Engineer: A proline set within a strand marks this site on the target, the purine-binding chemotaxis protein CheW from Carboxylicivirga.

The target sequence is: MMKEQMTSIISFLINNEVFAFDTLKVRSILEFDKVTLVPNTKEYLLGVINLHGNIIPIADLRVMMGVEDVVNNVDTAIIVVSDDDKTDSLIGLVVDGVKEVFDLDESEIRESVMNGNTGLVHAFSGCIHQNDEFVHIIDLKEVVQEIEK

The starting minibinder, 69 residues long, is: RPTKKLAKILLEIFTHAVEEYAGDKAFIRNMLDQFVAQFAEAGKKQDQEFFDEEIRKLREAFDKYFGGQ

Structure prediction before any mutation:
């Protein structure tokens, strides 16, 4: 049986390292300046946005990855993702910037050697090598589970 | 449309938003209306009793600060 077809991933930056997840989960990419900031006990929960009438919670993926003293600038972006294959449930994830979208064959994915023990998210479904850099593929299910605790 | 878990997160955010933006009742009312509409729609497709209760909690958070408008 053909195991997998080409998949598209979106890559992005967090603290000058390159990460990615499945583009099929991505619904939109937004500028950070539209977030309604709401102080919260979970430091990574930043607030909400209104995306075409839909209120979407915004979490700072950089903070969840253990980055201290995050800085926002013109490149700071929100990647809006669906958290489930079966529902239209949306979460916005803040990153330092979006890099690119590209297709890959799943056979190109290697086991991740990334250790994420410094933050709340530390599981990766794999990595690929692109442009002399490792791109670490984030397990989006883990990110969502951590937000939903 | 939120899952049950995301609905609880949105309720927590709304509770803090009421306090943070207390000086702008119209803004918070609009946010309330949008959250209620989303939860009601989600309830039609899944556990309606759960989402009705979360809607009640949203309205309680608003009423607690603005006096039951």
């Amino acid at each position: 049986m053909m195991k997998e077809q080409m998949t598209s991933i979106i890559s992005f930056l967090i603290n000058n390292e390159v990460f990615a997840f499945d583009t099929l989960k991505v619904r939109s990419i937004l500028e950070f300046d539209k977030v309604t900031l709401v102080p919260n006990t979970k430091e990574y929960l930043l607030g909400v946005i209104n995306l075409h009438g839909n209120i979407i919670p915004i979490a700072d993926l950089r903070v969840m990855m253990g980055v201290e003293d995050v800085v926002n600038n013109v490149d700071t972006a929100i990647i809006v993702v669906s958290d489930d294959d079966k529902t239209d449930s949306l979460i916005g994830l803040v990153v330092d910037g979006v890099k690119e979208v590209f297709d890959l064959d799943e056979s190109e994915i290697r086991e991740s050697v990334m250790n994420g023990n410094t933050g709340l998210v530390h599981a990766f479904s794999g990595c690929i090598h692109q442009n002399d850099e490792f791109v670490h593929i984030i397990d989006l299910k883990e990110v969502v589970q951590e937000i939903e605790k | 449309r939120p899952t049950k878990k995301l609905a609880k997160i949105l309720l927590e955010i709304f509770t803090h938003a009421v306090e943070e933006y207390a000086g702008d009742k119209a803004f918070i009312r609009n946010m309330l209306d949008q959250f209620v509409a989303q939860f009601a729609e989600a309830g039609k497709k899944q556990d309606q009793e759960f989402f009705d209760e979360e809607i009640r909690k949203l309205r309680e958070a608003f009423d607690k600060y603005f006096g039951g408008q």

Analyst: Every structure and binding outcome here is computed, not measured. Each step is compared with the parent sequence, the best design up to that point.

Engineer: Take M31W with F35M, in binder helix 2. Met31 grazes target Thr36 and Val48, and Phe35 rests on target Ile55. What happens?

Analyst: The variant ranks far lower, with no reliable placement on the target. Tryptophan may be too bulky, or methionine may cover Ile55 poorly; the effects cannot be separated.

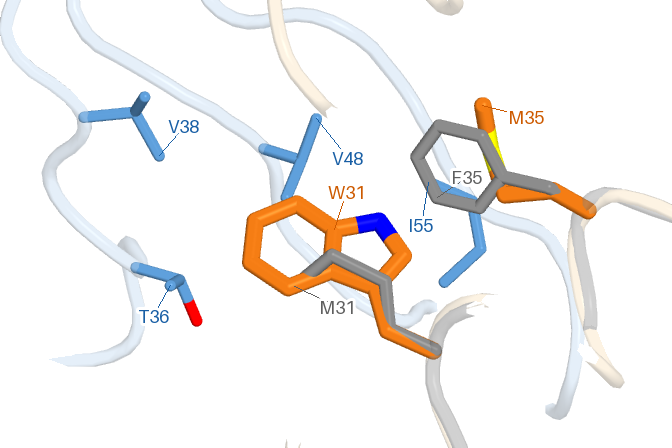
M31W and F35M are overlaid on the parent's pose near target Thr36, Val38, Val48 and Ile55, with old side chains gray, new ones orange and target residues blue. In every panel, a dashed line is a polar contact in that particular model; some don't hold up in repeat predictions, and the text doesn't count them.

Engineer: What about Y21H, Q34H and Q38V? Binder Tyr21 touches target Thr36 and hydrogen-bonds to the Leu37 backbone. Both glutamines touch target Ile55, with Gln34 bonding to target Asn50 and Gln38 to the Ile55 backbone.

Analyst: They are predicted to weaken binding greatly, and the pose is uncertain. Disturbing three hydrogen bonds at once is a plausible cause.

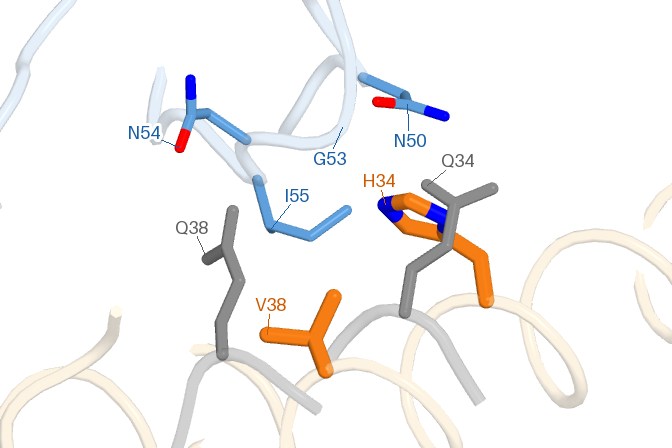
Q34H and Q38V appear with target Asn50, Gly53, Asn54 and Ile55.

Engineer: I9K and E20D fall in helix 1, where Ile9 lies against target Leu45, Ile147 and Glu148, and Glu20 against target Pro39.

Analyst: By the model, this variant is far less likely to bind, and no dependable pose emerges. Lysine may bring charge into a largely greasy patch, while the shorter aspartate may miss Pro39.

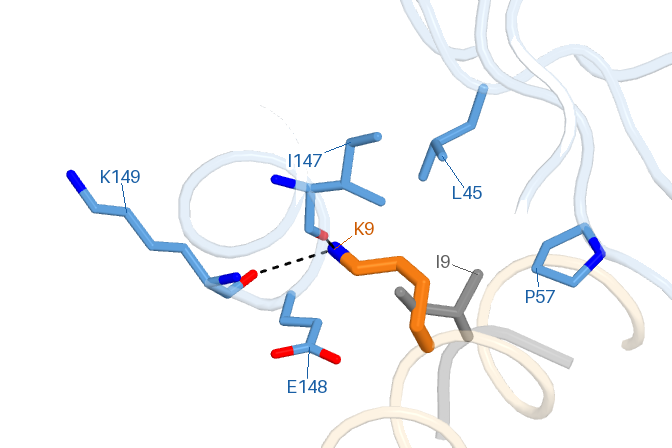
I9K is shown among target Leu45, Pro57, Ile147, Glu148 and Lys149.

Engineer: And R1T, E12S and A17V? Arg1, in the binder's opening loop, has a salt bridge to target Asp88 and backbone hydrogen bonds with Asp88 and Ser89. In helix 1, Glu12 hydrogen-bonds to target Thr41 and Ala17 meets target Val38.

Analyst: That combination ranks far lower and cannot be placed with confidence. Shortening two polar side chains could cost their interactions, and branched valine could crowd Val38.

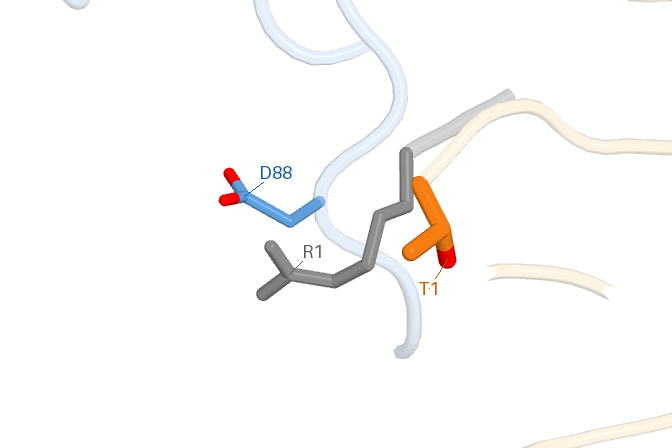
R1T is superimposed on the parent's pose beside target Asp88.

Engineer: I9L comes with L11F. Binder Ile9 contacts target Leu45, Ile147 and Glu148, while its helix neighbor Leu11 has no consistent target partner.

Analyst: The pair is predicted to weaken binding. With the pose unresolved, contacts cannot tell us which substitution is responsible.

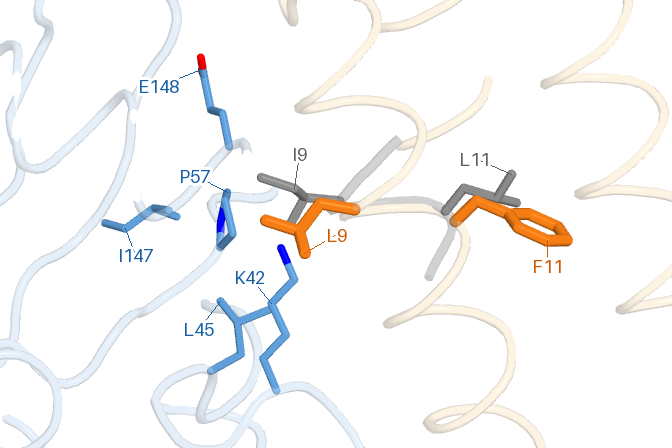
I9L and L11F appear with target Lys42, Leu45, Pro57, Ile147 and Glu148.

Engineer: How do R1F and I13Y fare? Binder Arg1 pairs with target Asp88, and Ile13, in helix 1, nestles among target Val38, Val48 and Pro57.

Analyst: They rank far lower, without a trustworthy pose. Tyrosine may be too large for that nonpolar cluster, though phenylalanine also rules out the salt bridge.

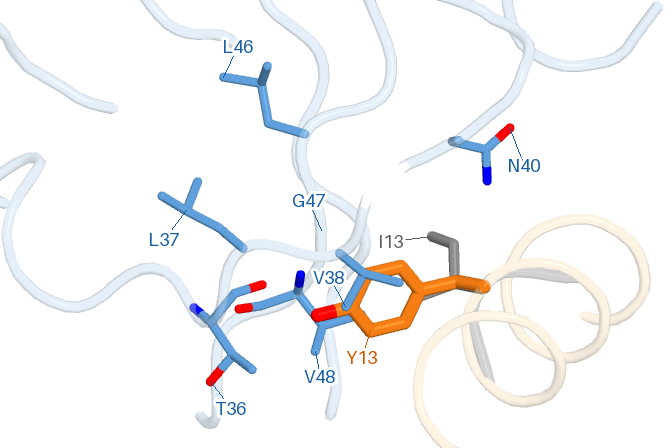
I13Y is overlaid on the parent's pose near target Val38, Gly47 and Val48.

Engineer: Suppose I13Y, at that same cluster, accompanies K5F. Binder Lys5 leans on target Glu148 from helix 1.

Analyst: Predicted binding is again much weaker, and the placement unclear. The shared tyrosine becomes the suspect, although neither step isolates it.

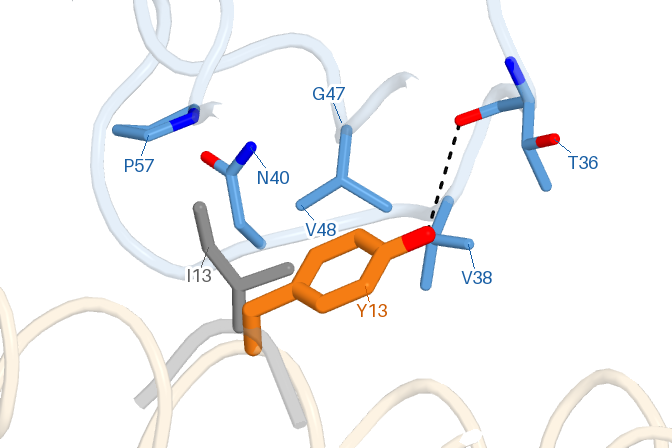
I13Y is drawn with target Val38, Val48 and Pro57.

Engineer: What of T3N with I13H? Binder Thr3 makes a backbone hydrogen bond from the loop to target Ser89, and binder Ile13 faces the two valines and the proline.

Analyst: This variant ranks far lower too, with no settled pose. A polar histidine ring probably suits those hydrocarbon side chains poorly, but asparagine may contribute.

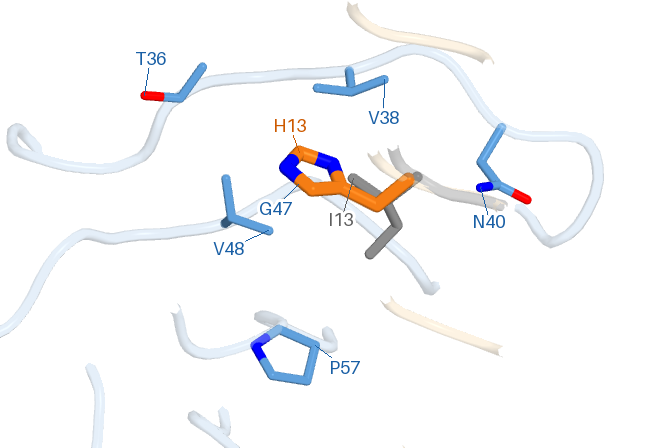
I13H is laid over the parent's pose beside target Val38, Val48 and Pro57.

Engineer: Consider L10W, E12Y and M31F. Leu10, in binder helix 1, sits on target Pro57, Glu12 bonds to target Thr41, and Met31 skims target Thr36 and Val48.

Analyst: The model makes binding far less likely and offers no reliable arrangement. Three added aromatic side chains may keep the helices from seating.

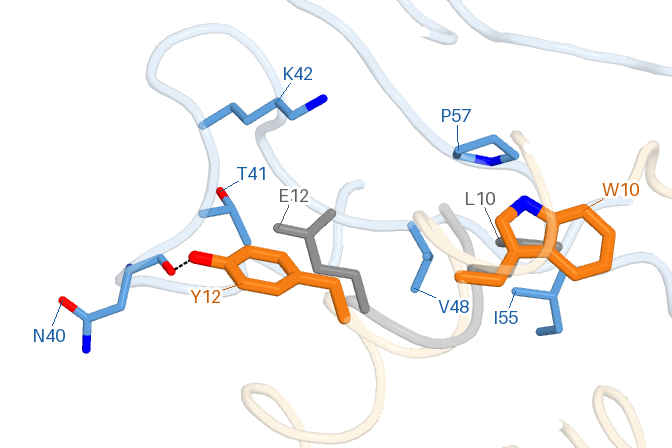
E12Y and L10W appear with target Thr41, Val48, Ile55 and Pro57.

Engineer: R1K, K5W and I13W change the binder's partners for target Asp88, Glu148 and the Val38, Val48 and Pro57 cluster, respectively. What follows?

Analyst: A large drop in rank, with an uncertain pose. Lysine preserves the positive charge, so the bulky tryptophans seem the likelier cause.

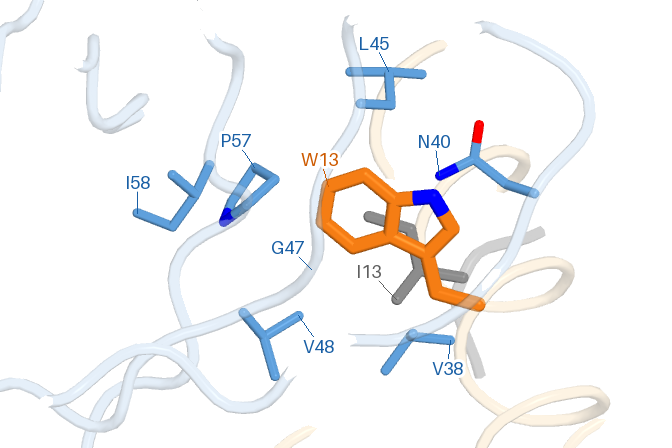
I13W is shown among target Val38, Leu45, Val48 and Pro57.

Engineer: And R1N with E12S, replacing the binder's salt bridge partner for target Asp88 and its hydrogen bond partner for target Thr41?

Analyst: These are predicted to weaken binding sharply, leaving no credible pose. This parent may depend on one or both polar links, which shorter, neutral side chains would struggle to keep.

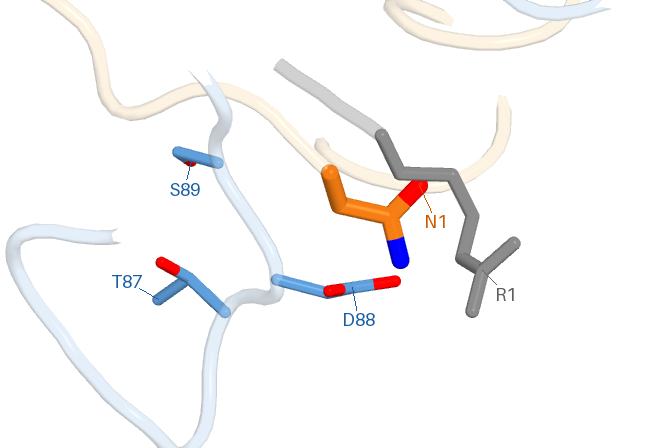
R1N is drawn beside target Thr87, Asp88 and Ser89.

Engineer: F27L comes alone. Phe27, in binder helix 2, lies against target Thr36.

Analyst: It ranks far lower and lacks a dependable placement. The broad ring may cover Thr36 or brace the binder's helices in a way leucine cannot. The starting design is still the parent sequence.

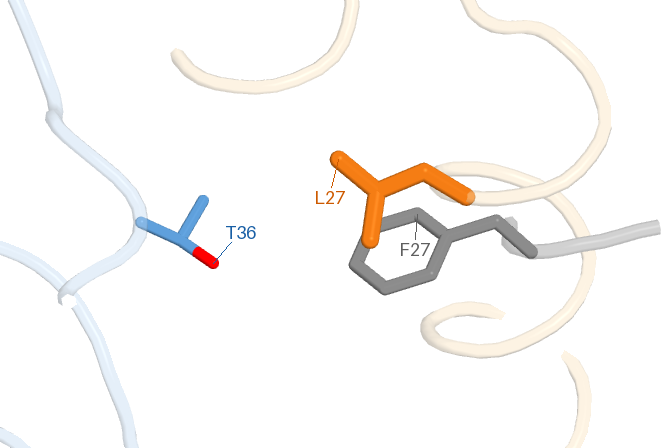
F27L appears next to target Thr36.

Engineer: What does T3S do, where binder Thr3 has its backbone hydrogen bond with target Ser89?

Analyst: It is predicted to strengthen binding and joins the parent sequence. Ser3 keeps the same bond, so the contacts do not explain the gain. Losing a methyl group might let the loop settle more easily.

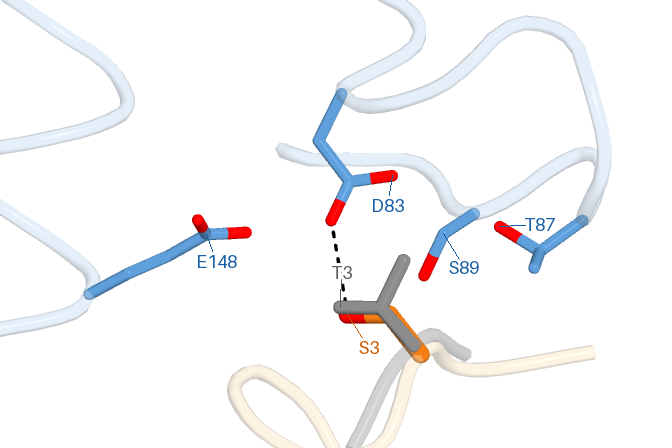
T3S is shown with target Asp83, Thr87, Ser89 and Glu148.

Engineer: And A17S, where binder Ala17 rests against target Val38?

Analyst: That ranks lower, so alanine stays. Ser17 only brushes Val38, probably because a hydroxyl gains little against a nonpolar side chain.

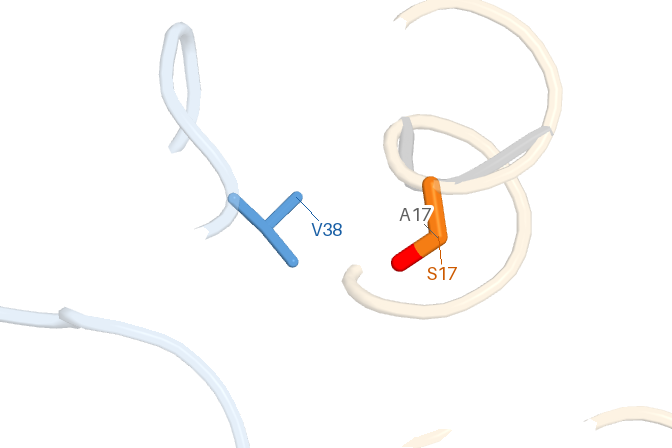
A17S is drawn beside target Val38.

Engineer: Take Y21F, F35L and Q38Y. Binder Tyr21 meets target Thr36 and the Leu37 backbone. Binder Phe35 and Gln38 both touch target Ile55, with Gln38 also bonding to its backbone and contacting target Asn54.

Analyst: By the model the variant is less likely to bind, and it is dropped. Phe21 shifts to target Val38 and Pro39, Leu35 stays on Ile55, and Tyr38 lies along target Gly53, Asn54 and Ile55. Both hydrogen bonds to the target backbone disappear, which plausibly outweighs the new packing.

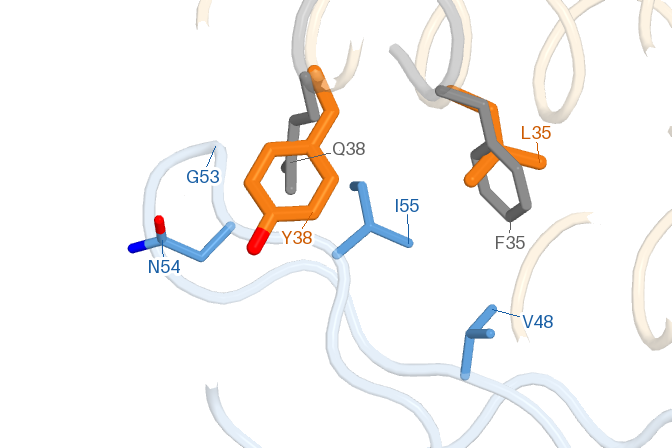
Q38Y and F35L appear with target Val48, Gly53, Asn54 and Ile55.

Engineer: How about L6F? In this parent, Leu6 of helix 1 contacts target Pro57, Ser89 and Ile91.

Analyst: Predicted binding weakens greatly, so leucine remains. Phe6 keeps Ser89 and Ile91 and reaches target Leu90, Val144 and Glu148, but loses Pro57. The ring may not fit where leucine sits, and touching more residues does not compensate.

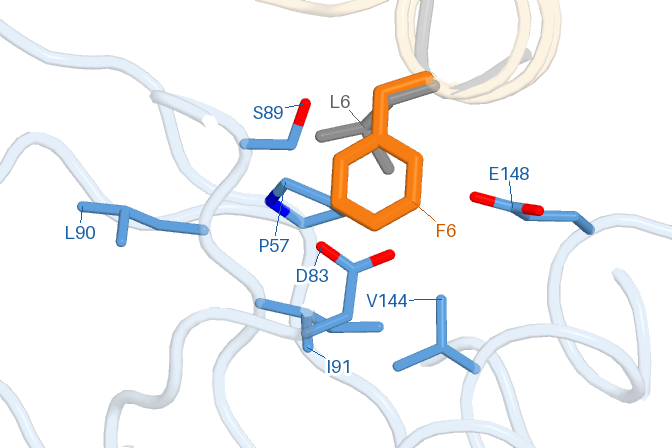
L6F is shown among target Pro57, Ser89, Leu90, Ile91, Val144 and Glu148.

Engineer: R1S comes with H16Y. Binder Arg1 now only grazes target Asn54, Thr87, Asp88 and Ser89, while His16, in helix 1, rests on target Asn40.

Analyst: The pair ranks higher, and both substitutions carry forward. Ser1 lightly touches Thr87, Asp88 and Ser89, and Tyr16 stays on Asn40. With its salt bridge already absent, arginine may be cheap to replace, but these similar contacts leave the gain unexplained.

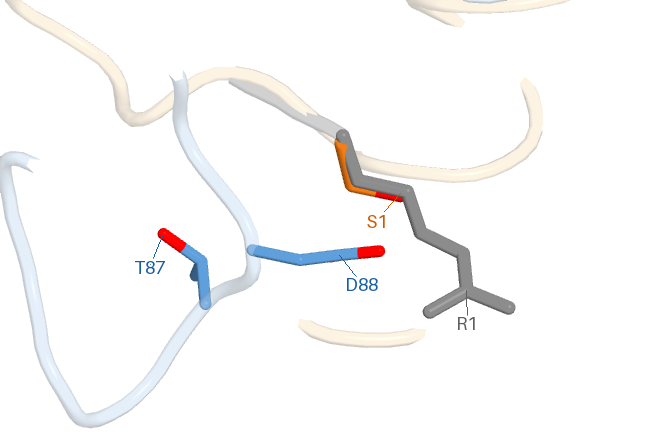
R1S is drawn near target Thr87 and Asp88.

Engineer: What about I9L with Y16A? Binder Ile9 lies against target Leu45, Ile147 and Glu148, and Tyr16 against target Asn40.

Analyst: The ranking is essentially unchanged, so the parent sequence stands. Leu9 keeps Leu45 and trades the other two for target Pro57. Ala16 just skims target Val38, Pro39 and Asn40, and binder Ser3 gains a hydrogen bond to target Asp83. Gains and losses may cancel.

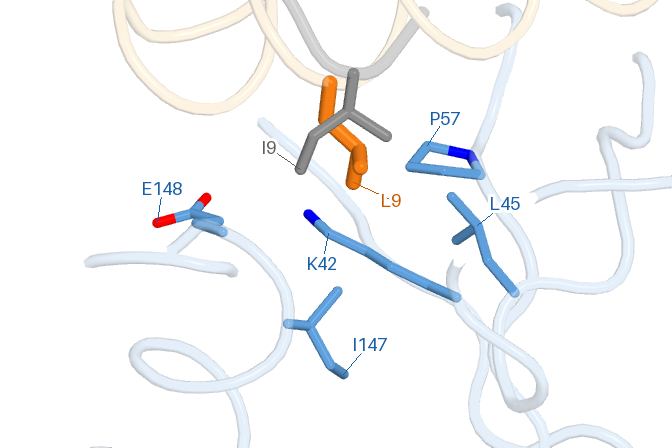
I9L appears with target Lys42, Leu45, Pro57, Ile147 and Glu148.

Engineer: And I9L and Y16A, from those same contacts, together with F35L, where binder Phe35 sits on target Ile55?

Analyst: This set is predicted to strengthen binding and becomes the parent sequence. Leu9, Ala16 and Ser3 make the contacts just described, and Leu35 retains Ile55. Only F35L differs from the previous variant, so it earns the credit in this background. Leucine may fit more comfortably, although its partner is unchanged.

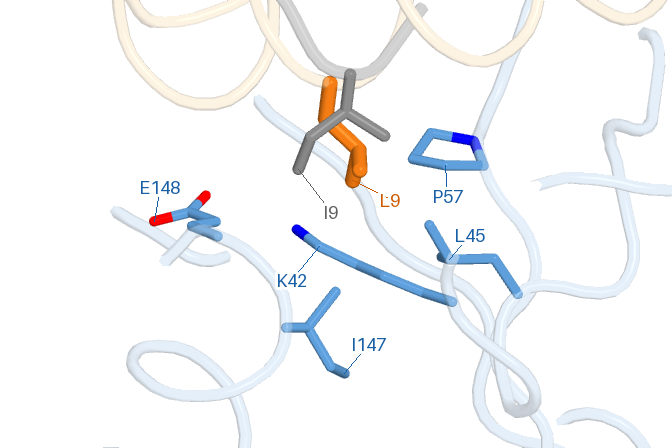
I9L is shown in this variant beside target Lys42, Leu45, Pro57, Ile147 and Glu148.

Engineer: Which design ranks highest overall?

Analyst: That one, which differs from the start by R1S, T3S, I9L, H16A and F35L. It ranks far above the start, and its interface is confidently predicted.

Its sequence is: SPSKKLAKLLLEIFTAAVEEYAGDKAFIRNMLDQLVAQFAEAGKKQDQEFFDEEIRKLREAFDKYFGGQ

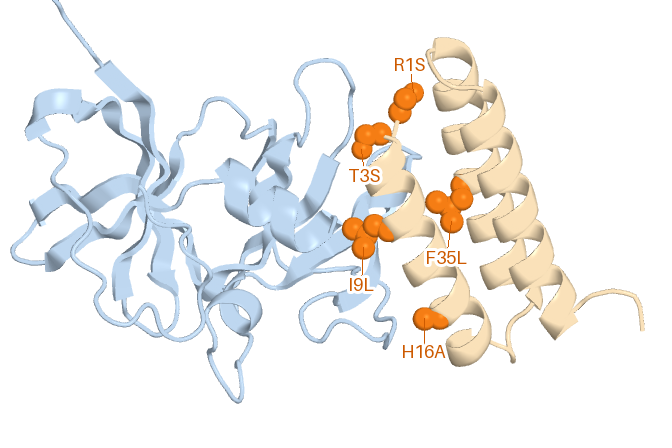
The whole complex shows the target in pale blue and the binder in pale orange, with side chains that differ from the start as orange spheres.

Engineer: So what does this target want from a binder?

Analyst: The predictions favor an aliphatic face on helix 1, with Leu6, Leu9, Leu10 and Ile13 gathered around target Pro57, and small, nonpolar Ala17 against target Val38. On helix 2 they favor aromatic Phe27 at target Thr36 and, in this background, Leu35 at target Ile55.

Around that core, they favor hydrogen bonds from binder Ser3 to target Asp83 and Ser89, from Gln34 to target Asn50, and from Tyr21 and Gln38 to the target backbone at Leu37 and Ile55.

Single substitutions argue against phenylalanine at binder position 6, serine at 17 and leucine at 27. Combined substitutions warn, less conclusively, against rings at 13, charge at 9, added bulk at 10 or 31, and giving up the bonds to the target backbone.